Interviewer: Our target is the DUF465 domain-containing protein from Bdellovibrionales bacterium, and here is its sequence: MSDSEHDLVSEFPEFRDKIHDLKVTDGHFRALFERYHEVNKLVMAAEHRTQPMSEEEEGKLRKERMQLKDDLYSILTTESS
The binder is a nanobody, and this is the starting design: QVQLVESGGGLVQAGASLRLSCAASGSLPDSRIIFMGWYRQAPGKQRELVAAILLSNDYTNYADSVKGRFTISRDRAKNMVYLQMNSLKPEDTAVYYCNFYYFTGGRRTHSWGQGTQVTVSS

Computed backbone of the complex, before any changes:
Amino acid sequence: MSDSEHDLVSEFPEFRDKIHDLKVTDGHFRALFERYHEVNKLVMAAEHRTQPMSEEEEGKLRKERMQLKDDLYSILTTESS
Amino acid sequence: QVQLVESGGGLVQAGASLRLSCAASGSLPDSRIIFMGWYRQAPGKQRELVAAILLSNDYTNYADSVKGRFTISRDRAKNMVYLQMNSLKPEDTAVYYCNFYYFTGGRRTHSWGQGTQVTVSS
Repeated sequence: MSDSEHDLVSEFPEFRDKIHDLKVTDGHFRALFERYHEVNKLVMAAEHRTQPMSEEEEGKLRKERMQLKDDLYSILTTESS
Repeated sequence: QVQLVESGGGLVQAGASLRLSCAASGSLPDSRIIFMGWYRQAPGKQRELVAAILLSNDYTNYADSVKGRFTISRDRAKNMVYLQMNSLKPEDTAVYYCNFYYFTGGRRTHSWGQGTQVTVSS
């Protein structure tokens, strides 16, 4: 296994330790992280033309990646209540 | 804030099915709900995520121990979330909690129900 160029740590290197901790301790964060990784792999494959997909399908995945990234960032930058 | 009420628990034999429901009441704040889901806690164990549904696209995530047996779903119009539990095993015995996970006021918040007991006898 290797992390993708657009994995969450590469996007938010300042949160590396917090990402690691939350993956283990927070079930919702882990679910978001796993989905982000899956979607990012699919988008990266389309960008590098290693797996064909339609423009519509790619667009939907890119929108989902952006929303997932925003949600993950919001968790990383906020305190739990 | 949001009040969550679980229902549908009970005592059943191994192999049976149950359907849990969670009703949300009160005013949802002007905030972004990320997940609706179910956790469970068996005696002497930590609370664990069982199933979750991501509101933006209905993506579902399941604990490995329940994959293929449990199905989460929701009713958008009624703010209801459901857990269909098939092929129940004694190790599924736990209190099941509905959970909404959302942002409000610059903070992330879990809202929890009071729980519904599921007991599976062998």
Everything we say about structure or binding is the output of a predictive model; none of it has been measured at the bench. The first variant carries F35Y in CDR1 and N57A in CDR2. How would you categorise the pair: affinity-enhancing, affinity-reducing or affinity-neutral?

Designer: Affinity-reducing, by prediction. Residue numbers here simply count along each chain. The model can't settle on how the starting design sits against the target, and it does no better with this variant, so I can't say what Phe35 or Asn57 touches. F35Y adds a hydroxyl to an aromatic ring, and N57A trims a polar side chain to a small one. With both changed together, neither can be blamed. The starting design stays the working design.

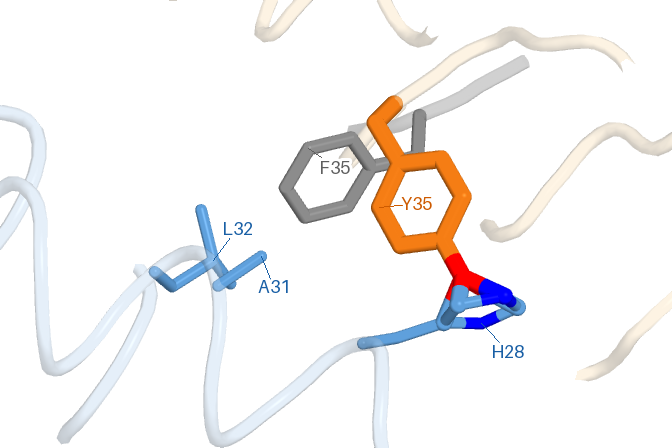
Close-up of F35Y, with the old side chain in gray, the new one in orange and the target's His28, Ala31 and Leu32 in blue. Here and below, any dashes link polar atoms that lie close in one sampled model; a bond that most other predictions lack is treated as absent in the text.

Interviewer: The next variant has two CDR3 mutations, R108D and H110N. May I ask whether it is expected to bind the target more or less avidly than the working design?

Designer: Less avidly, the model expects. Once more there is no dependable placement before or after, so no contact explains it. One inference rests on charge: the target has more acidic than basic residues, and R108D swaps a positive side chain for a negative one. H110N came along with it, though, so the loss belongs to the pair. Neither mutation is kept.

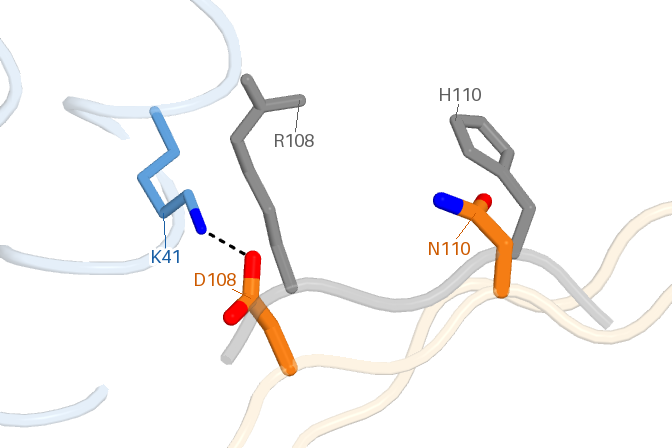
Close-up of R108D and H110N, with the old binder laid onto the new pose and the target's Lys41 drawn.

Interviewer: Now Y59G, in CDR2. Relative to the working design, would it be expected to raise or lower binding?

Designer: The prediction is that it lowers it. Glycine has no side chain, so the whole aromatic ring of Tyr59 disappears. That removes a large surface that could have been useful, which may be the reason. It's only an inference, because the model gives no trustworthy contacts for either residue. Tyr59 stays.

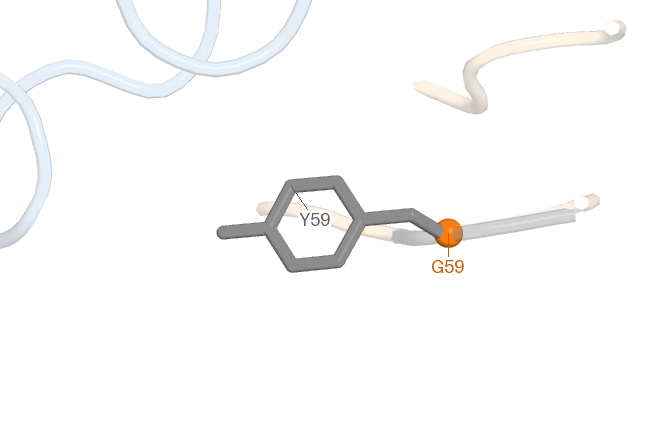
Close-up of Y59G, with the old binder laid onto the new pose and no target residue near enough to be drawn.

Interviewer: True or false: G106S, in CDR3, is predicted to strengthen binding to the target.

Designer: False; predicted binding is essentially unchanged. Serine adds only a small polar group where glycine had none. The placement remains uncertain both ways, so I can't tell whether residue 106 even faces the target. The working design keeps Gly106.

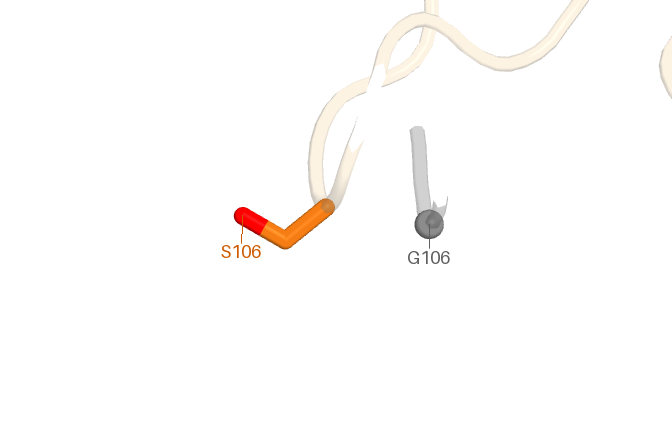
Close-up of G106S, with no target residue near enough to be drawn.

Interviewer: Does Y101L, also in CDR3, cost us anything in predicted binding?

Designer: No predicted cost; binding holds, without improving. A large aromatic side chain with a hydroxyl gives way to a smaller, purely greasy one. With no reliable pose for either version, there are no contacts to explain why the two come out level. Tyr101 stays for now.

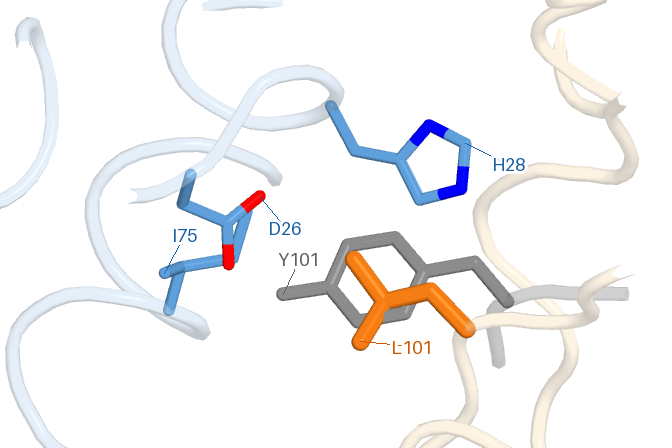
Close-up of Y101L, with the target's Asp26, His28 and Ile75 drawn.

Interviewer: Next, a double variant: I34S in CDR1 and F103Y in CDR3. Affinity-enhancing, affinity-reducing or affinity-neutral?

Designer: Affinity-enhancing, according to the model, and by a plain margin. The binder now settles into a pose that can be read. Tyr103 lies against the target's Ser74, while Ser34 makes no lasting contact with the target. It's tempting to credit the tyrosine, but the two mutations were never separated, so the gain is shared. Both are carried forward, and the working design now has Ser34 and Tyr103.

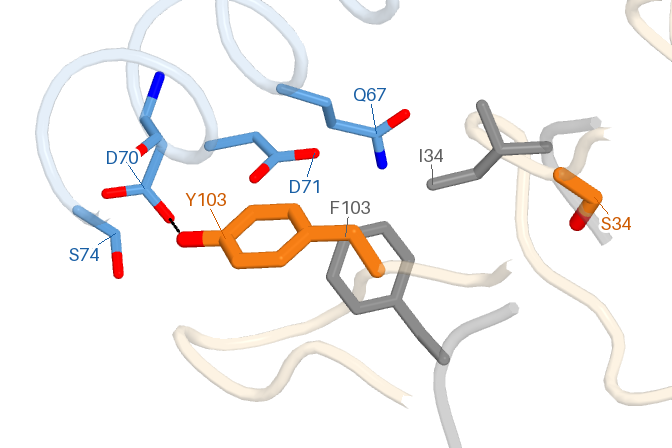
Close-up of I34S and F103Y, with the old binder laid onto the new pose and the target's Gln67, Asp70, Asp71 and Ser74 drawn.

Interviewer: On that new working design, take I33Y in CDR1 with R108S in CDR3. Is this variant expected to bind more or less avidly?

Designer: Far less avidly, by prediction. In the working design, Ile33 rests on the target's Leu32 and Arg108 lies along Ile75. In the variant the model loses its grip on the pose, and neither contact can be recovered. A likely reason is that serine is too short and uncharged to replace arginine, but I33Y changed at the same time, so the blame can't be divided. Ile33 and Arg108 stay.

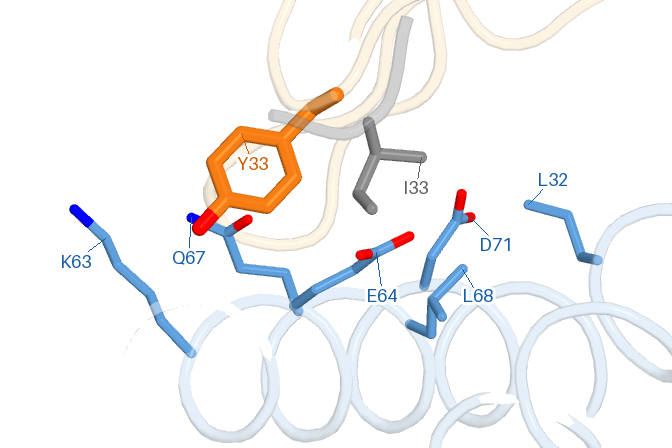
Close-up of I33Y, with the variant laid onto the working design's pose and the target's Leu32, Lys63, Glu64, Gln67, Leu68 and Asp71 drawn.

Interviewer: Let's return to Y101L, this time on the improved background. Would it be expected to raise or lower binding?

Designer: The prediction is that it raises it, and plainly so. Tyrosine and leucine both sit against the target's His28, so that contact alone doesn't explain the gain. What differs is the rest of the pose, which shifts. The binder's Leu54 picks up Ala31 and Leu32 on the target, and Phe35 moves from Leu32 to Gly27. My inference is that the smaller leucine allows a better overall fit. The same mutation made no predicted difference on the starting design, so background matters. Leu101 is carried forward.

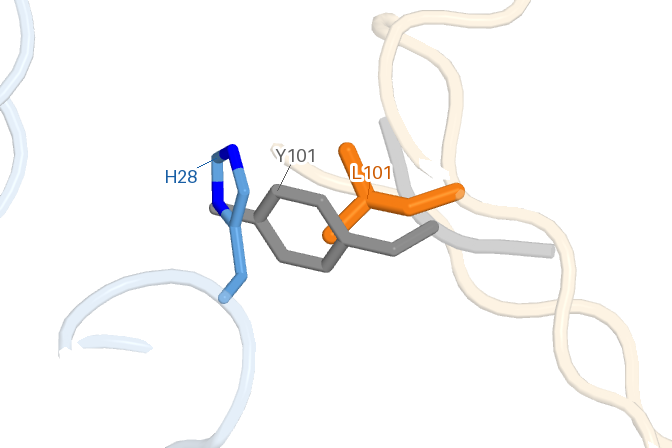
Close-up of Y101L on the newer background, with the old binder laid onto the new pose and the target's His28 drawn.

Interviewer: True or false: replacing that leucine with methionine, L101M, is predicted to strengthen binding.

Designer: False; binding is predicted to get weaker. Methionine still covers His28, but the pose shifts again. Arg32 of the binder gains a salt bridge with the target's Asp71, Ile33 also reaches Asp71, and Phe35 goes back to Leu32. In exchange, Phe35 leaves Gly27, Leu54 leaves Ala31, and Arg108 loses its hydrogen bond to His28. The new contacts evidently don't make up for the lost ones, though the contacts alone don't show why. Leu101 stays.

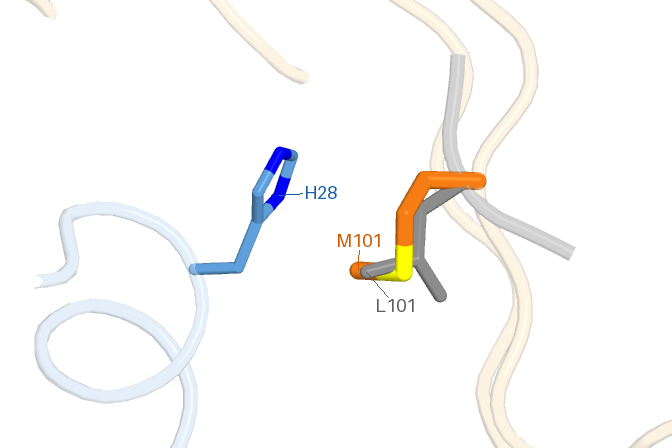
Close-up of L101M, with the target's His28 drawn.

Interviewer: Does the pair F35H in CDR1 and R108Q in CDR3 cost us anything in predicted binding?

Designer: Yes, a great deal of binding is lost in the prediction. In the working design, Phe35 packs against the target's Gly27 and His28. Arg108 does several jobs: a salt bridge with Asp26, a hydrogen bond to His28 and packing on Ile75. With both replaced, no dependable pose remains. Glutamine is polar but uncharged, so it can't form that salt bridge, which probably contributes. How much F35H adds is unknown. Neither mutation is kept.

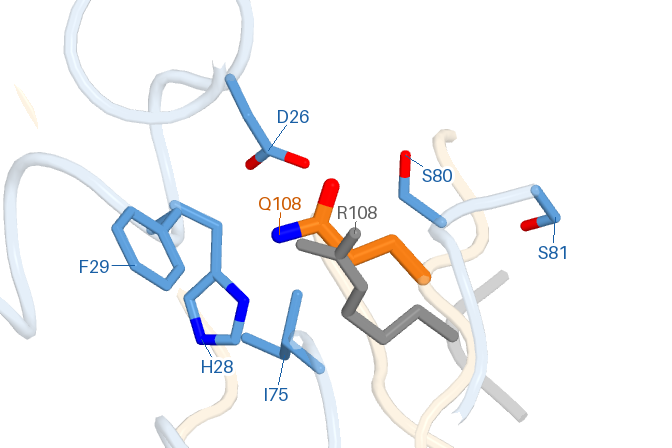
Close-up of R108Q, with the variant laid onto the working design's pose and the target's Asp26, His28, Phe29, Ile75, Ser80 and Ser81 drawn.

Interviewer: Categorise N57V, in CDR2: affinity-enhancing, affinity-reducing or affinity-neutral?

Designer: Affinity-enhancing, and by a large predicted margin. Asn57 had a hydrogen bond to the target's Glu64. Valine gives that up and instead packs across Glu64, Gln67 and Leu68. Its neighbours gain too: Ser56 now hydrogen-bonds to Asp71 and Tyr59 to Glu38, while Phe35 lets go of Gly27. The inference is that a compact nonpolar side chain suits this patch better than a polar one. Val57 joins the working design.

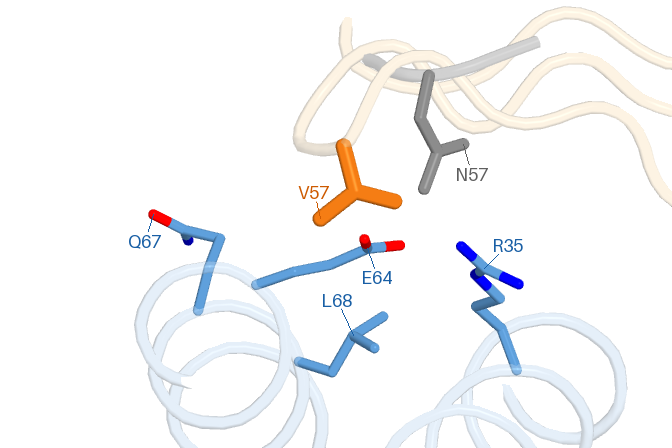
Close-up of N57V, with the target's Arg35, Glu64, Gln67 and Leu68 drawn.

Interviewer: Staying in CDR2, is the L54K variant expected to bind the target more or less avidly than the working design?

Designer: Much less avidly, the model predicts. Leu54 nestles against two nonpolar target residues, Ala31 and Leu32. Lysine puts a positive charge there, and the confident pose disappears. The likely explanation is simple: a charged group is a poor partner for a greasy surface. Leu54 stays.

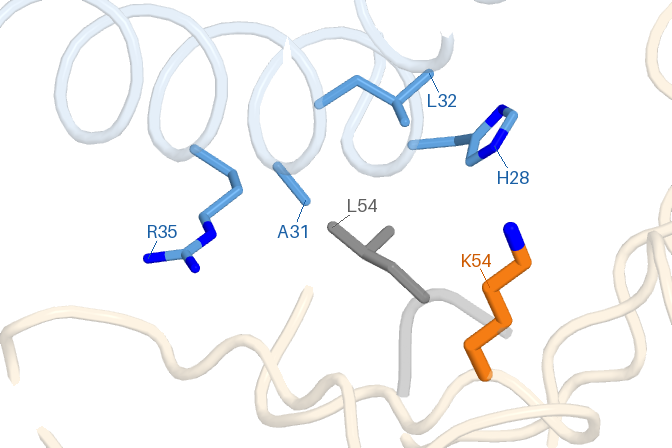
Close-up of L54K, with the variant laid onto the working design's pose and the target's His28, Ala31, Leu32 and Arg35 drawn.

Interviewer: R108G changes the CDR3 arginine with nothing else altered. Would it be expected to raise or lower binding?

Designer: The prediction is that it lowers it, by a plain amount. Arg108 now forms salt bridges with both Asp26 and Glu79 of the target, hydrogen-bonds to His28 and packs on Ile75. Glycine has no side chain to do any of this, and residue 108 is left without a lasting contact. Losing a positive charge that faces two acids is the probable cause. This time no second mutation clouds the picture. Arg108 stays.

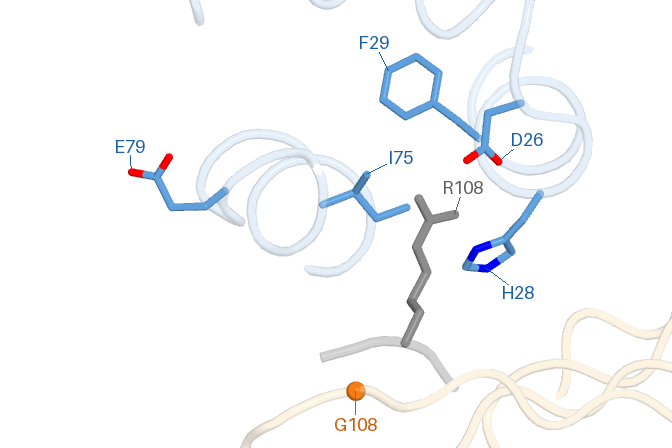
Close-up of R108G, with the target's Asp26, His28, Phe29, Ile75 and Glu79 drawn.

Interviewer: True or false: Y59F, in CDR2, is predicted to strengthen binding.

Designer: False; binding is essentially unchanged in the prediction. Tyr59 packs on the target's Arg35 and hydrogen-bonds to Glu38. Phenylalanine keeps the packing but, without the hydroxyl, loses the hydrogen bond. The even result suggests that the ring matters more here than the hydrogen bond. With nothing gained, the working design keeps Tyr59.

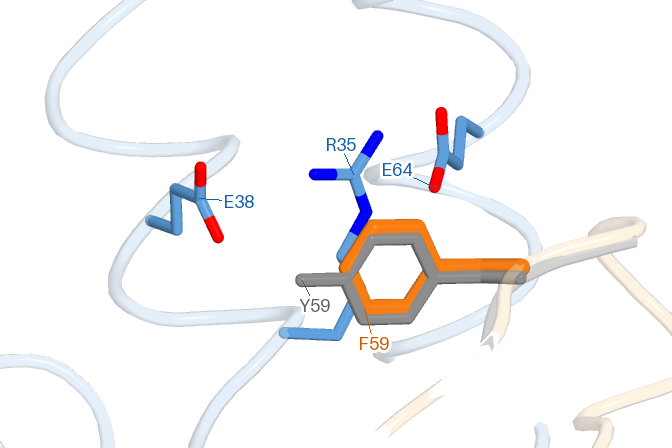
Close-up of Y59F, with the target's Arg35, Glu38 and Glu64 drawn.

Interviewer: Does L101R, in CDR3, cost us anything in predicted binding?

Designer: Yes, some binding is lost, according to the model. That's surprising from the contacts alone. Arginine still packs on His28 and adds a salt bridge with the target's Asp26, while Arg108 gains packing on Thr78. No other contact goes missing, so the contacts don't explain the drop. Asp26 already has Arg108 as a partner, so a second positive charge may simply add little. Leu101 stays.

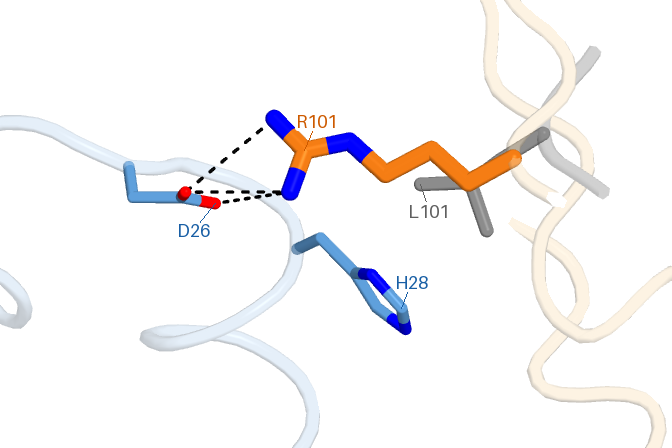
Close-up of L101R, with the target's Asp26 and His28 drawn.

Interviewer: Back to position 57 with V57A. Which category: affinity-enhancing, affinity-reducing or affinity-neutral?

Designer: Affinity-reducing, by prediction. Val57 covers Glu64, Gln67 and Leu68 on the target, while alanine only grazes Glu64. The hydrogen bonds from Ser56 to Asp71 and from Tyr59 to Glu38 go as well. Alanine is nonpolar too, so the inference is that size matters here along with polarity: it's too small to fill the space. Val57 stays.

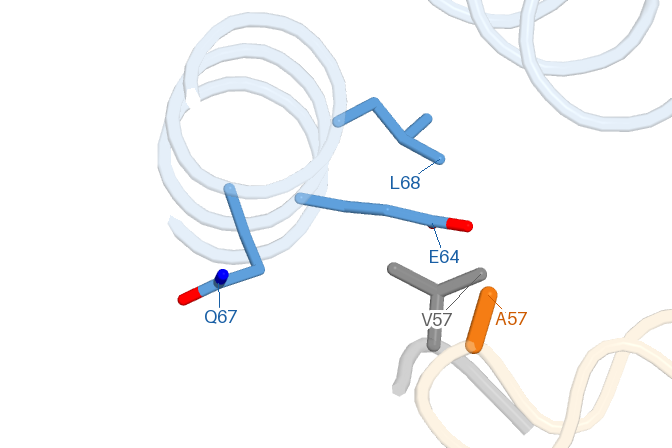
Close-up of V57A, with the target's Glu64, Gln67 and Leu68 drawn.

Interviewer: And R107S, next door to Arg108 in CDR3: is it expected to bind more or less avidly?

Designer: Equally avidly, as far as the model can tell. The side chain of Arg107 hydrogen-bonds to the backbone of the target's Thr78. Serine is shorter and makes no lasting contact, yet the prediction barely moves. That hydrogen bond therefore seems to contribute little. The working design keeps Arg107.

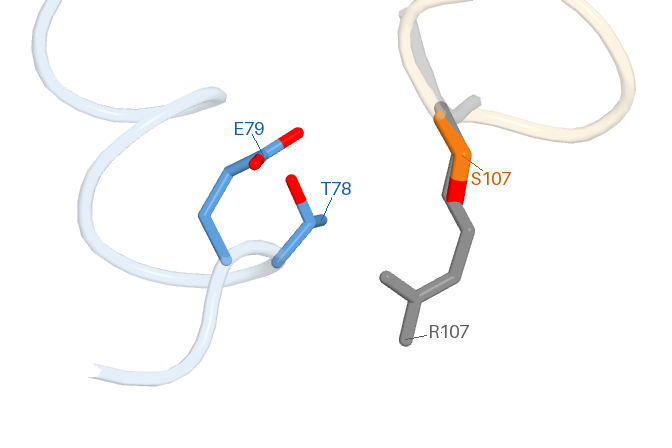
Close-up of R107S, with the target's Thr78 and Glu79 drawn.

Interviewer: Consider F35W in CDR1, one aromatic for a larger one. Would it be expected to raise or lower binding?

Designer: The prediction is that it lowers it, and by a lot. Phe35 packs on His28; tryptophan does the same and also reaches Leu32. But the pose shifts around it. Arg32 gains a salt bridge with Asp71 and packs on Asp71 and Gln67, while Leu49 loses Gly27 and Leu54 loses both Ala31 and Leu32. The likely reason is bulk: the larger ring appears to displace the nonpolar contacts nearby. Phe35 stays.

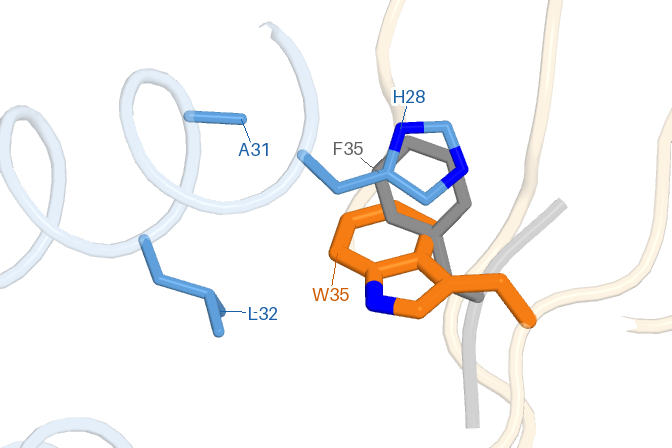
Close-up of F35W, with the target's His28, Ala31 and Leu32 drawn.

Interviewer: True or false: G106S together with R108G, both in CDR3, is predicted to strengthen binding.

Designer: False; binding is predicted to get weaker. Gly106 makes only slight contact with the target's Ser74 and Thr78, and Ser106 makes none that lasts. The bigger change is at 108, where the salt bridges to Asp26 and Glu79, the hydrogen bond to His28 and the packing on Ile75 all go. R108G alone also weakened predicted binding, so it probably explains much of this loss. G106S was never tried alone on this background, so its share stays open. Neither is kept.

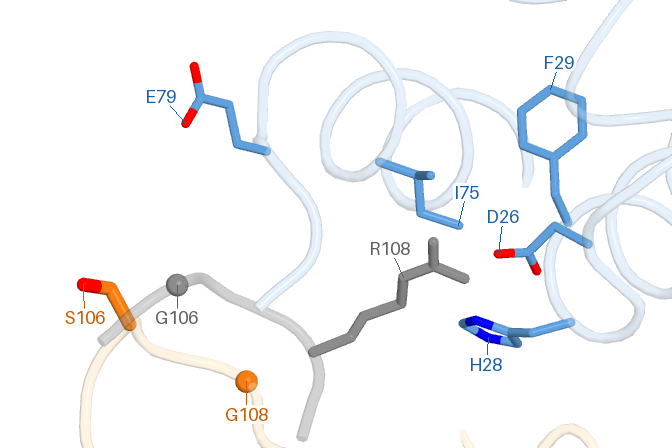
Close-up of G106S and R108G, with the target's Asp26, His28, Phe29, Ile75 and Glu79 drawn.

Interviewer: So which design ends up as the overall best?

Designer: The working design with I34S, F103Y, Y101L and N57V. It is predicted to bind far better than the starting design, and its pose is confident. Its sequence is: QVQLVESGGGLVQAGASLRLSCAASGSLPDSRISFMGWYRQAPGKQRELVAAILLSVDYTNYADSVKGRFTISRDRAKNMVYLQMNSLKPEDTAVYYCNFLYYTGGRRTHSWGQGTQVTVSS

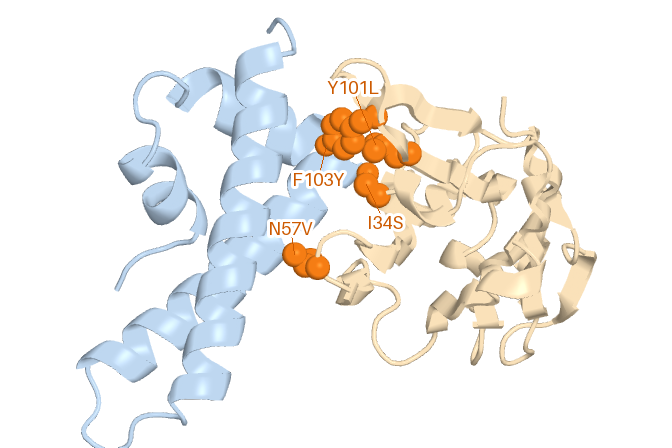
The whole complex, with the target in pale blue, the binder in pale orange and the side chains at positions 34, 57, 101 and 103 as orange spheres.

Interviewer: What, then, does this target want from a binder?

Designer: The predictions favor nonpolar side chains of the right size, with a positive charge at one edge. In CDR2, position 54 wants a greasy residue such as leucine against Ala31 and Leu32; avoid lysine. Position 57 wants valine over Glu64, Gln67 and Leu68, since asparagine and alanine are both predicted to do worse. Position 59 seems to need an aromatic ring on Arg35, and tyrosine and phenylalanine serve equally. The loss with glycine fits, though it was seen before there was a reliable pose.

In CDR1, keep phenylalanine at 35, against His28. Tryptophan is clearly disfavored, while tyrosine and histidine were tried only alongside other mutations.

In CDR3, leucine at 101 is predicted to do better against His28 than tyrosine, methionine or arginine in the improved backgrounds. Arginine at 108 is the charged anchor, facing Asp26 and Glu79. Glycine alone is predicted to weaken binding there, and the variants with aspartate, serine or glutamine also fell, each with a partner mutation. Position 107 looks tolerant. Ser34 and Tyr103 are worth keeping as a pair, since their separate effects are unknown.

Two more contacts went untested: Leu49 on Gly27, and Asn61, which packs on Ala31 and hydrogen-bonds to Glu34. The broader caution is that an extra contact isn't always a gain. L101R and F35W both added some, and both are predicted to bind worse.